User: A serine at the start of a helix, flanked by an aspartate and a valine, marks this site on the Pseudomonas acyl carrier protein AcpXL. How do substitutions change a nanobody directed at it?

Target: MSASVTEICIESEVIKLLSGYFSTIQRKISRHSRLVEDLNLDSVDVVEIIMIVDEAFNVELPSHEVEAWRSVVDIIHSVEAARGA

Starting nanobody: QVQLVEYGGGSVQAGGYLRLSCVASGSTSDILVMGWYRQAPGKERELVASIISDWMIYYADSVKGRFTISRDNAKNTVYLQMNSLKPEDTAVYYCAALVLRRRVRGYWGQGTQVTVSS

This is the structural model for those sequences.
Amino acid sequence: MSASVTEICIESEVIKLLSGYFSTIQRKISRHSRLVEDLNLDSVDVVEIIMIVDEAFNVELPSHEVEAWRSVVDIIHSVEAARGA
Amino acid sequence: QVQLVEYGGGSVQAGGYLRLSCVASGSTSDILVMGWYRQAPGKERELVASIISDWMIYYADSVKGRFTISRDNAKNTVYLQMNSLKPEDTAVYYCAALVLRRRVRGYWGQGTQVTVSS
């Protein structure tokens, strides 16, 4: 075996999706990036991100969790909770 | 099911102001986004402003600095304060709500006419 099987990391996949969404601006995204203050997201951006995440992870994100999002880690936790439930 | 009813449309002179409101009823706890679209004669419907909860907002460039969206979640109501109105703002204004369930579902109000004369 040339390499161990790497567990698919929800964090790295979320960051990859968000980086693709922001590809028109070369901006580094981390789990600590704040959605408004660092990434300048607006409500249209959030809807688009929800649709991308729903498609990629085949999950249903509760509105009350989305309303509480402040940073990328909150998105990651919402996906983890939806997949682990 | 979500039902949306708009209030506050009318006619004003250029430079004037109007305040639109939209009351949601039905299954309102699942509404994530509320917003306003407008459609002028011969033009496509365009997003004017939208809001998630009471704080994350979008404005179209054509209305920034003149229009303000706000939301009272206790009343299931969204408002659009329209200041410094221009004849170009003349349109039917539609309230919209997006529900986040198995898929994103959109609901529309009946529309309210806003007319701005020079």
């Amino acid at each position: 075996m040339s390499a161990s099987v790497t567990e698919i990391c929800i964090e790295s996949e979320v960051i990859k999706l968000l980086s693709g969404y922001f590809s028109t601006i070369q901006r580094k995204i981390s789990r600590h990036s704040r959605l408004v203050e660092d990434l300048n997201l607006d409500s249209v951006d959030v809807v688009e991100i929800i649709m991308i995440v729903d498609e990629a992870f085949n999950v249903e994100l509760p509105s009350h969790e989305v309303e509480a999002w402040r940073s990328v880690v909150d998105i990651i936790h919402s996906v983890e909770a939806a997949r682990g439930a | 099911q979500v039902q949306l009813v708009e209030y506050g449309g009318g006619s004003v002179q250029a430079g004037g102001y109007l305040r639109l409101s939209c009351v949601a009823s039905g299954s309102t706890s699942d509404i994530l986004v509320m917003g306003w679209y407008r459609q002028a004669p011969g033009k496509e419907r365009e997003l004017v402003a939208s809001i998630i909860s009471d704080w994350m907002i979008y404005y179209a460039d054509s209305v920034k600095g003149r229009f303000t969206i706000s939301r009272d979640n206790a009343k299931n109501t969204v408002y659009l304060q329209m200041n410094s109105l221009k004849p170009e703002d003349t349109a039917v204004y539609y309230c919209a709500a997006l529900v986040l369930r198995r898929r994103v579902r959109g609901y529309w109000g009946q529309g309210t006419q806003v007319t701005v004369s020079s």

Reply: All structures and binding changes here are predicted, not measured. That serine is the target's Ser43, with both chains numbered sequentially rather than by an antibody scheme. Substituted residues are always the nanobody's, and those they touch are the target's. Each variant is compared with the parent sequence, the best so far.

User: What's the verdict on L32S, S50L, M56Y and I57T? Leu32 meets Val66, Ser50 hydrogen-bonds to Ser43, Met56 covers Asp42, Ser43 and Val46, and Ile57 grazes Asp42 and Ser43.

Reply: Indifferent: no real predicted change, so the parent sequence stays. In a different pose, Leu50 meets Val44 and Val47, Tyr56 only brushes the target, and Ser32 and Thr57 lack steady contact. New hydrophobic packing may offset the lost hydrogen bonds.

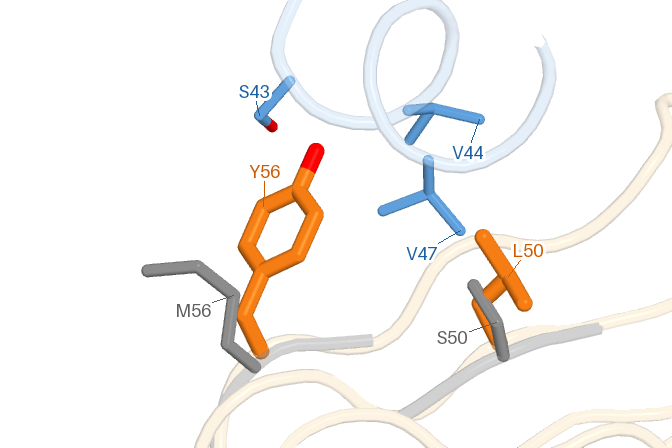
M56Y and S50L near Ser43, Val44 and Val47, the old binder overlaid on the new pose, with old side chains gray, new ones orange and target residues blue. In every panel, a dashed line is a polar contact in that particular model; the discussion ignores those that don't recur across predictions.

User: Identify the impact of I31L, L98F and R101W. Leu98 rests against Val47, while Ile31 skims Glu67 and Arg101 skims Glu60.

Reply: Predicted binding strength decreases, and no reliable pose emerges. The larger aromatics may fit poorly.

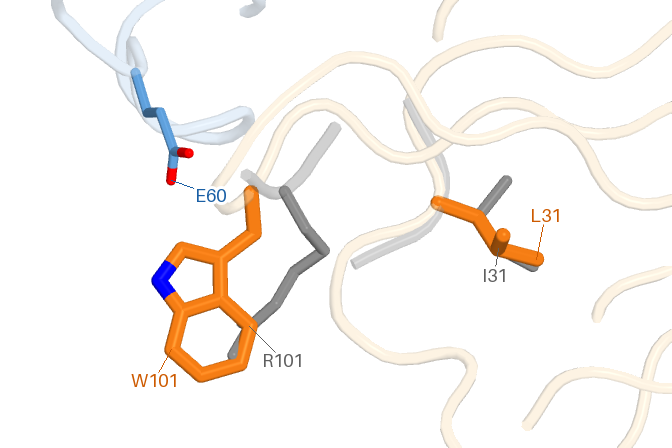
I31L and R101W, with target Glu60.

User: Does L32V, W55G, M56F and R101G hold on more tightly? The old residues touch Val66, Val36 and Arg70, the Ser43 region, and marginally Glu60, respectively.

Reply: Seemingly not; its modelled grip loosens greatly, leaving placement uncertain. Losing the whole Trp55 side chain is a plausible cause, though not isolated.

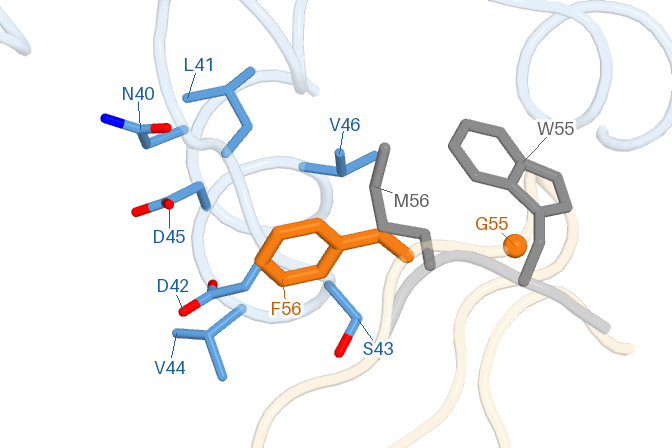
M56F and W55G on the earlier pose, near target residues Asn40 to Val46.

User: Is V104I going to bind worse? Val104, in CDR3, just reaches Met51.

Reply: No, better by prediction, and it becomes the parent sequence. Ile104 settles against Met51, its extra carbon probably closing a hydrophobic gap. The nanobody's Leu100 also gains Ser63, while its Asp30 loses a backbone hydrogen bond there.

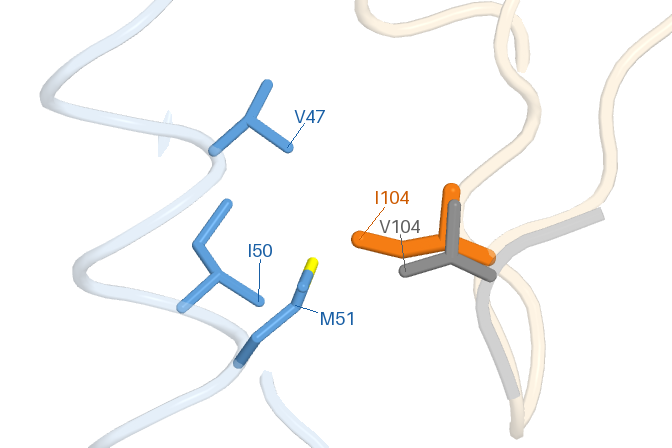
V104I beside target Val47, Ile50 and Met51.

User: Would I31K, L32M, I51P and L98V be a gain or a loss? Leu32 now meets Ser63 and Val66, Leu98 meets Val47, and Ile31 and Ile51 graze Glu67 and Ser43, respectively.

Reply: A large predicted loss, with no dependable pose. Proline might distort the strand entering CDR2, and valine might fall short of Val47.

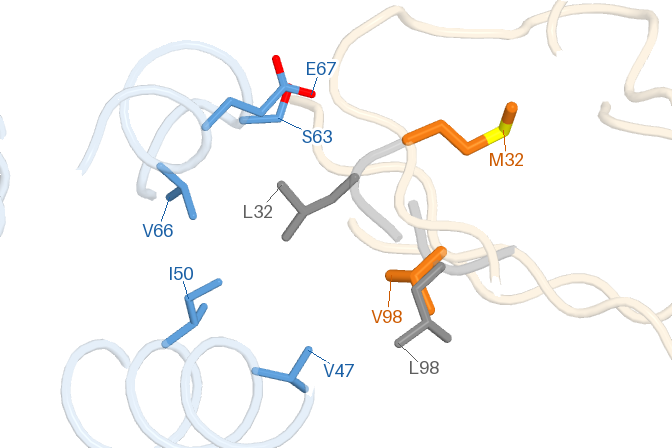
L98V and L32M on the earlier pose, near target Val47, Ile50 and Val66.

User: What's the verdict on S29K, L32E, S50Q and R102N? Ser29 brushes Ser63, Leu32 meets Ser63 and Val66, Ser50 bonds to Ser43, and Arg102 contacts Glu60, including a backbone hydrogen bond.

Reply: Unfavorable: much weaker predicted binding, with no settled arrangement. Glutamate at 32 would put charge against a valine on an already acidic surface, one possible cause among several.

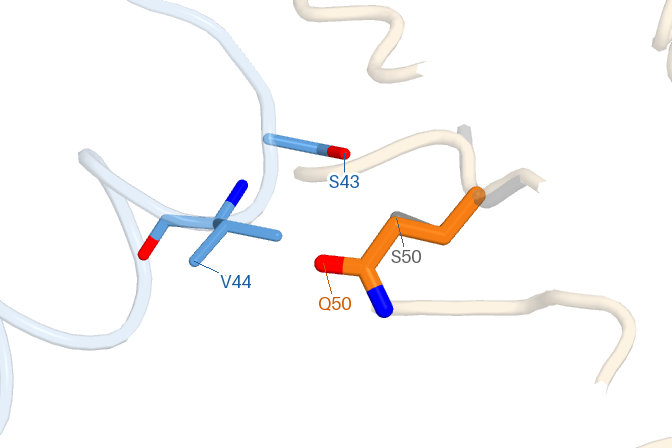
S50Q on the earlier pose, beside target Ser43 and Val44.

User: Identify the impact of D30Y, S50R and R101Y. Ser50 bonds to Ser43, while Asp30 and Arg101 lightly touch Ser63 and Glu60, respectively.

Reply: Computed binding strength decreases sharply, and the pose is unresolved. A long, charged arginine may be hard to accommodate beside the target's valines.

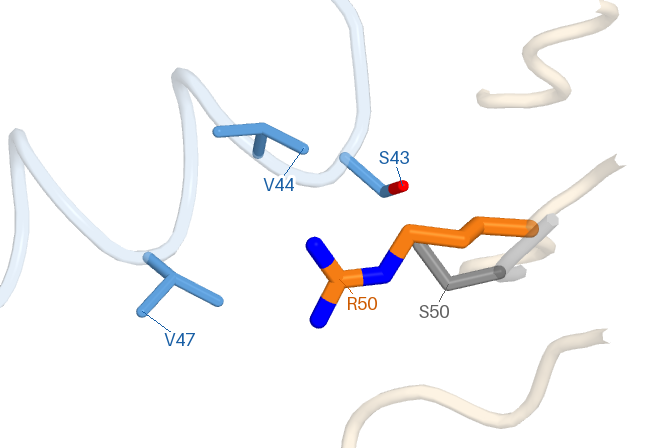
S50R near target Ser43, Val44 and Val47.

User: Does L32I, I57H and Y58L hold on more tightly? Leu32 meets Ser63 and Val66, Ile57 skims Asp42 and Ser43, and Tyr58 lies across Asp42 and Val44, with a backbone hydrogen bond to Ser43.

Reply: Seemingly not; its predicted grip loosens. Ile32 trades Val66 for the target's Ile50, and His57 stays peripheral. Leu58 keeps only Asp42, and the nanobody's Ser50 loses its backbone bond to Ser43. Despite some new contacts elsewhere, removing the ring may unsettle this region.

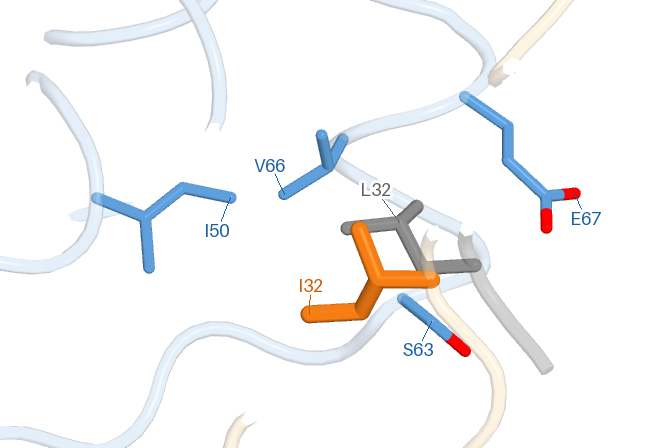
L32I among target Ile50, Ser63, Val66 and Glu67.

User: Is L32R, W55M, M56V and L100I going to bind worse? The old residues cover Ser63 and Val66, Val36 and Arg70, the Ser43 region, and Ile50 and Ser63, respectively.

Reply: Yes, far worse in the prediction, with no trustworthy pose. So much hydrophobic packing changes together that no single substitution can be blamed.

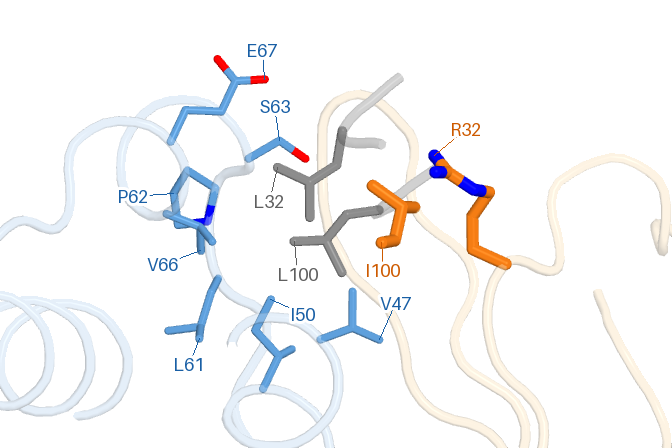
L100I and L32R near target Ile50, Ser63 and Val66.

User: Would S50I, I57L and R102V be a gain or a loss? Ser50 bonds to Ser43, Ile57 grazes Asp42 and Ser43, and Arg102 engages Glu60.

Reply: A large predicted loss, without a convincing placement. Ser50's hydroxyl and the positive charge near Glu60 both disappear. Since an earlier variant tolerates leucine at 50, the hydroxyl alone is an unlikely explanation.

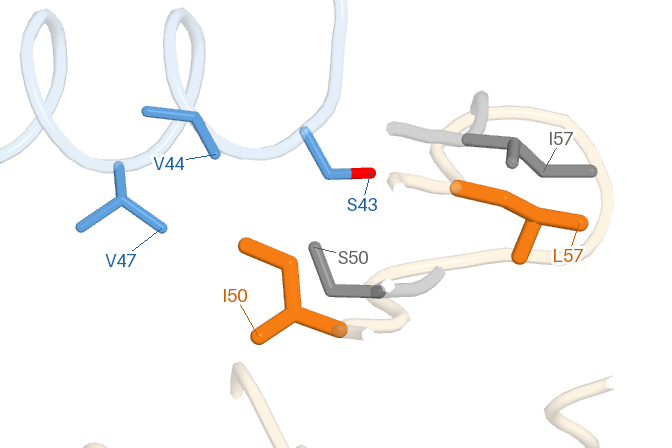
S50I and I57L near target Ser43, Val44 and Val47.

User: What's the verdict on R101S? Arg101 only skims Glu60.

Reply: Indifferent: no real computed change, so the parent sequence stands. Ser101 skims Glu60 too, although Ile104 loses its packing with Met51. This arginine's charge seems dispensable.

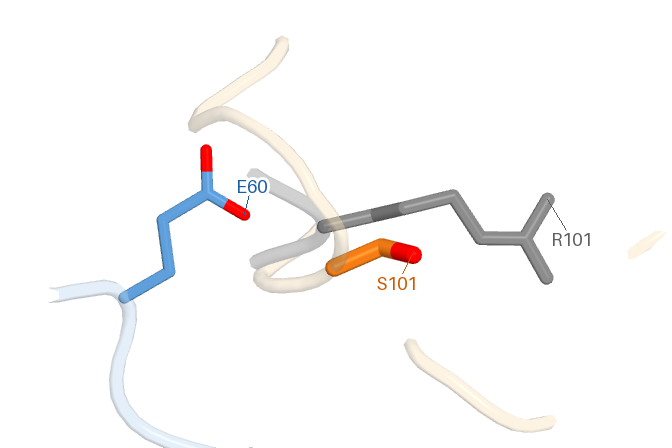
R101S beside target Glu60.

User: Identify the impact of S29Q. Ser29, in CDR1, brushes Ser63.

Reply: Predicted binding strength is essentially unaffected, and the substitution is not kept. Gln29 remains just as marginal, probably because it sits at the rim.

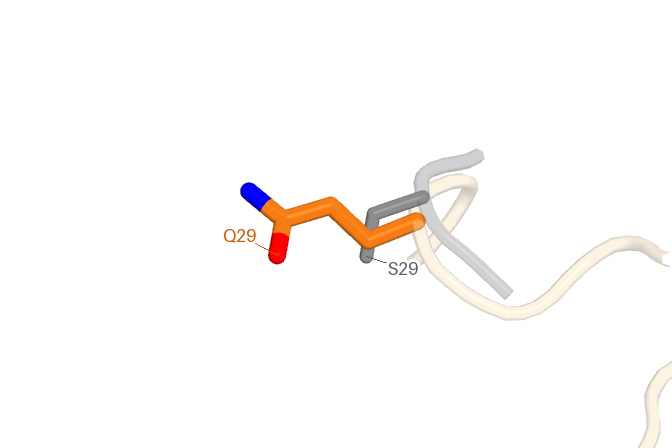
S29Q, with no target residue close enough to draw.

User: Does Y58N hold on more tightly? Tyr58 spans Asp42 and Val44 and makes a backbone bond to Ser43.

Reply: Seemingly not; its modelled grip loosens drastically, and no firm pose remains. This lone substitution shows that the side chain matters to the prediction. Small, polar asparagine probably cannot replace the ring's broad surface.

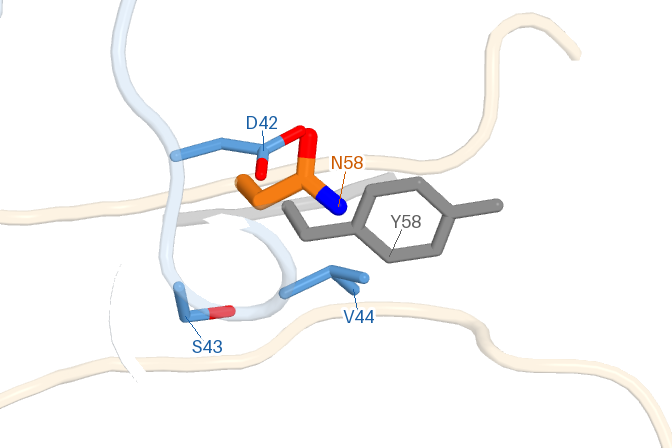
Y58N beside target Asp42, Ser43 and Val44.

User: Is L32I, S53A and M56F going to bind worse? Leu32 meets Ser63 and Val66, Ser53 meets Glu67, and Met56 covers Asp42, Ser43 and Val46.

Reply: No, far better by prediction, making this the parent sequence. Ile32 adds Glu67, Ala53 retains it, and the nanobody's Trp55 gains Glu37. Phe56 leaves Asp42 but nestles among Leu35, Val36, Leu41, Ser43, Val46 and Trp69. Filling that hydrophobic pocket plausibly helps, though nothing isolates it, and M56F also appears in the much weaker variant lacking Trp55.

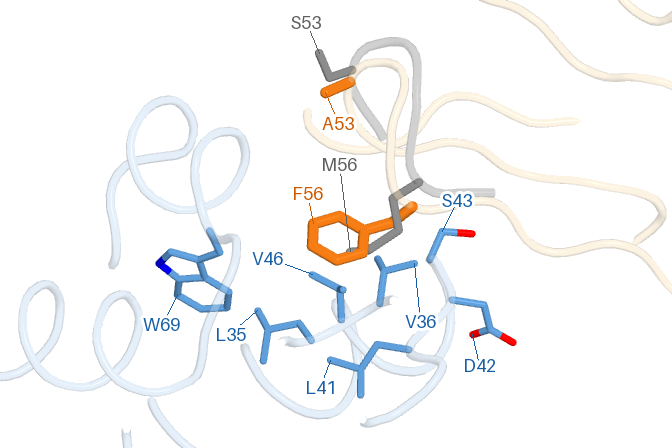
M56F and S53A, with target Leu35, Val36, Leu41, Val46 and Trp69.

User: Would V33L, F56M, I57A and G106Q be a gain or a loss? Phe56 occupies that pocket, Val33 grazes Val47, Ile57 grazes Asp42 and Ser43, and Gly106 has no steady contact.

Reply: A predicted loss. Leu33 reaches Ser43, while Ala57 and Gln106 add no contacts. Met56 retreats to Asp42, Ser43 and Val46, and Ile104 slips off Met51. The emptied pocket probably outweighs gains such as the nanobody's Asp30 bonding to Ser63.

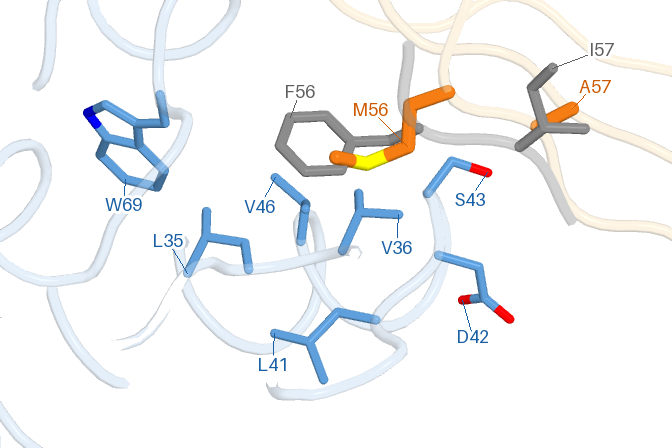
F56M and I57A, with target Leu35, Asp42, Val46 and Trp69.

User: What's the verdict on I31G, I32V, F56L and Y58F? Ile31 skims Glu67, Ile32 meets Ser63, Val66 and Glu67, Phe56 fills the pocket, and Tyr58 spans Asp42 to Val44.

Reply: Unfavorable: weaker predicted binding. Gly31 loses touch and CDR3 contacts shift, but Val32 and Phe58 preserve their partners. Leu56, like methionine, reaches only Asp42, Ser43 and Val46, again suggesting that the pocket suits phenylalanine.

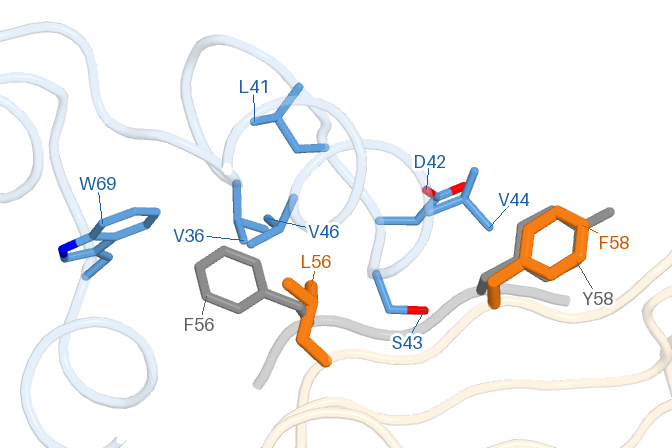
F56L and Y58F, with target Asp42, Val44, Val46 and Trp69.

User: Identify the impact of V33L, I57L, R105Y and G106Q. Val33 grazes Val47, Ile57 grazes Asp42 and Ser43, and neither Arg105 nor Gly106 makes steady contact.

Reply: Predicted binding strength increases, and all are carried forward. Both leucines touch only lightly, and Tyr105 and Gln106 stay clear. The nanobody's Trp55 gives up Glu37 and hydrogen-bonds to the backbone of the target's Trp69. The substituted residues' own contacts don't explain the gain.

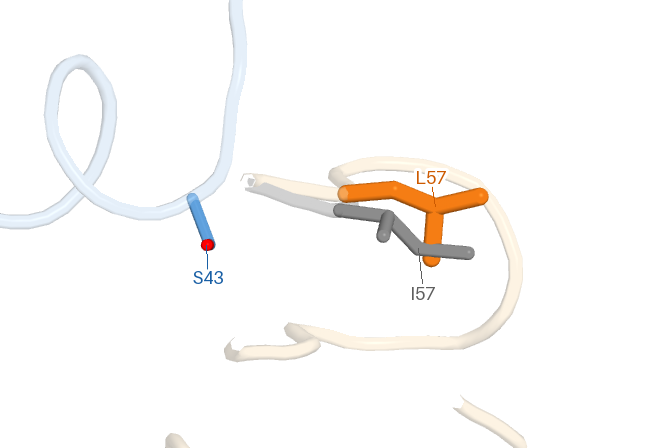
I57L beside target Ser43.

User: Which design is best overall?

Reply: That last variant, which has a confidently modelled interface and far better predicted binding than the start. It carries L32I, V33L, S53A, M56F, I57L, V104I, R105Y and G106Q.

Final nanobody: QVQLVEYGGGSVQAGGYLRLSCVASGSTSDIILMGWYRQAPGKERELVASIIADWFLYYADSVKGRFTISRDNAKNTVYLQMNSLKPEDTAVYYCAALVLRRRIYQYWGQGTQVTVSS

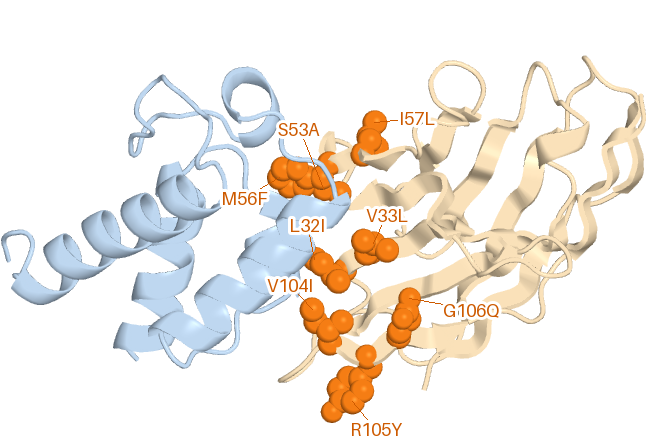
The final complex, target pale blue and binder pale orange, with side chains that differ from the start as orange spheres.

User: What does this target want from a binder?

Reply: The predictions favor a hydrophobic, aromatic CDR2 around the target's Ser43. Phe56 fills the pocket lined by Leu35, Val36, Leu41, Val46 and Trp69, Trp55 covers Val36 and Arg70, and Tyr58 lies over Asp42 and Val44. Ser50 supplies hydrogen bonds to Ser43, with Ile52 packing alongside.

They also favor aliphatic side chains along the target's helices: Ile32 against Val66, Leu98 against Val47, Leu100 against Ile50 and Ile104 against Met51. At the acidic edges, the nanobody's Arg102 meets Glu60 and its framework Arg71 forms a salt bridge with Glu67. Positions 29 and 101 tolerate the polar replacements tried alone.

The clearest thing to avoid is asparagine in place of the ring at 58. On evidence from combined substitutions, the predictions also disfavor methionine or leucine at 56, losing Trp55, and charged side chains at 32 or 50.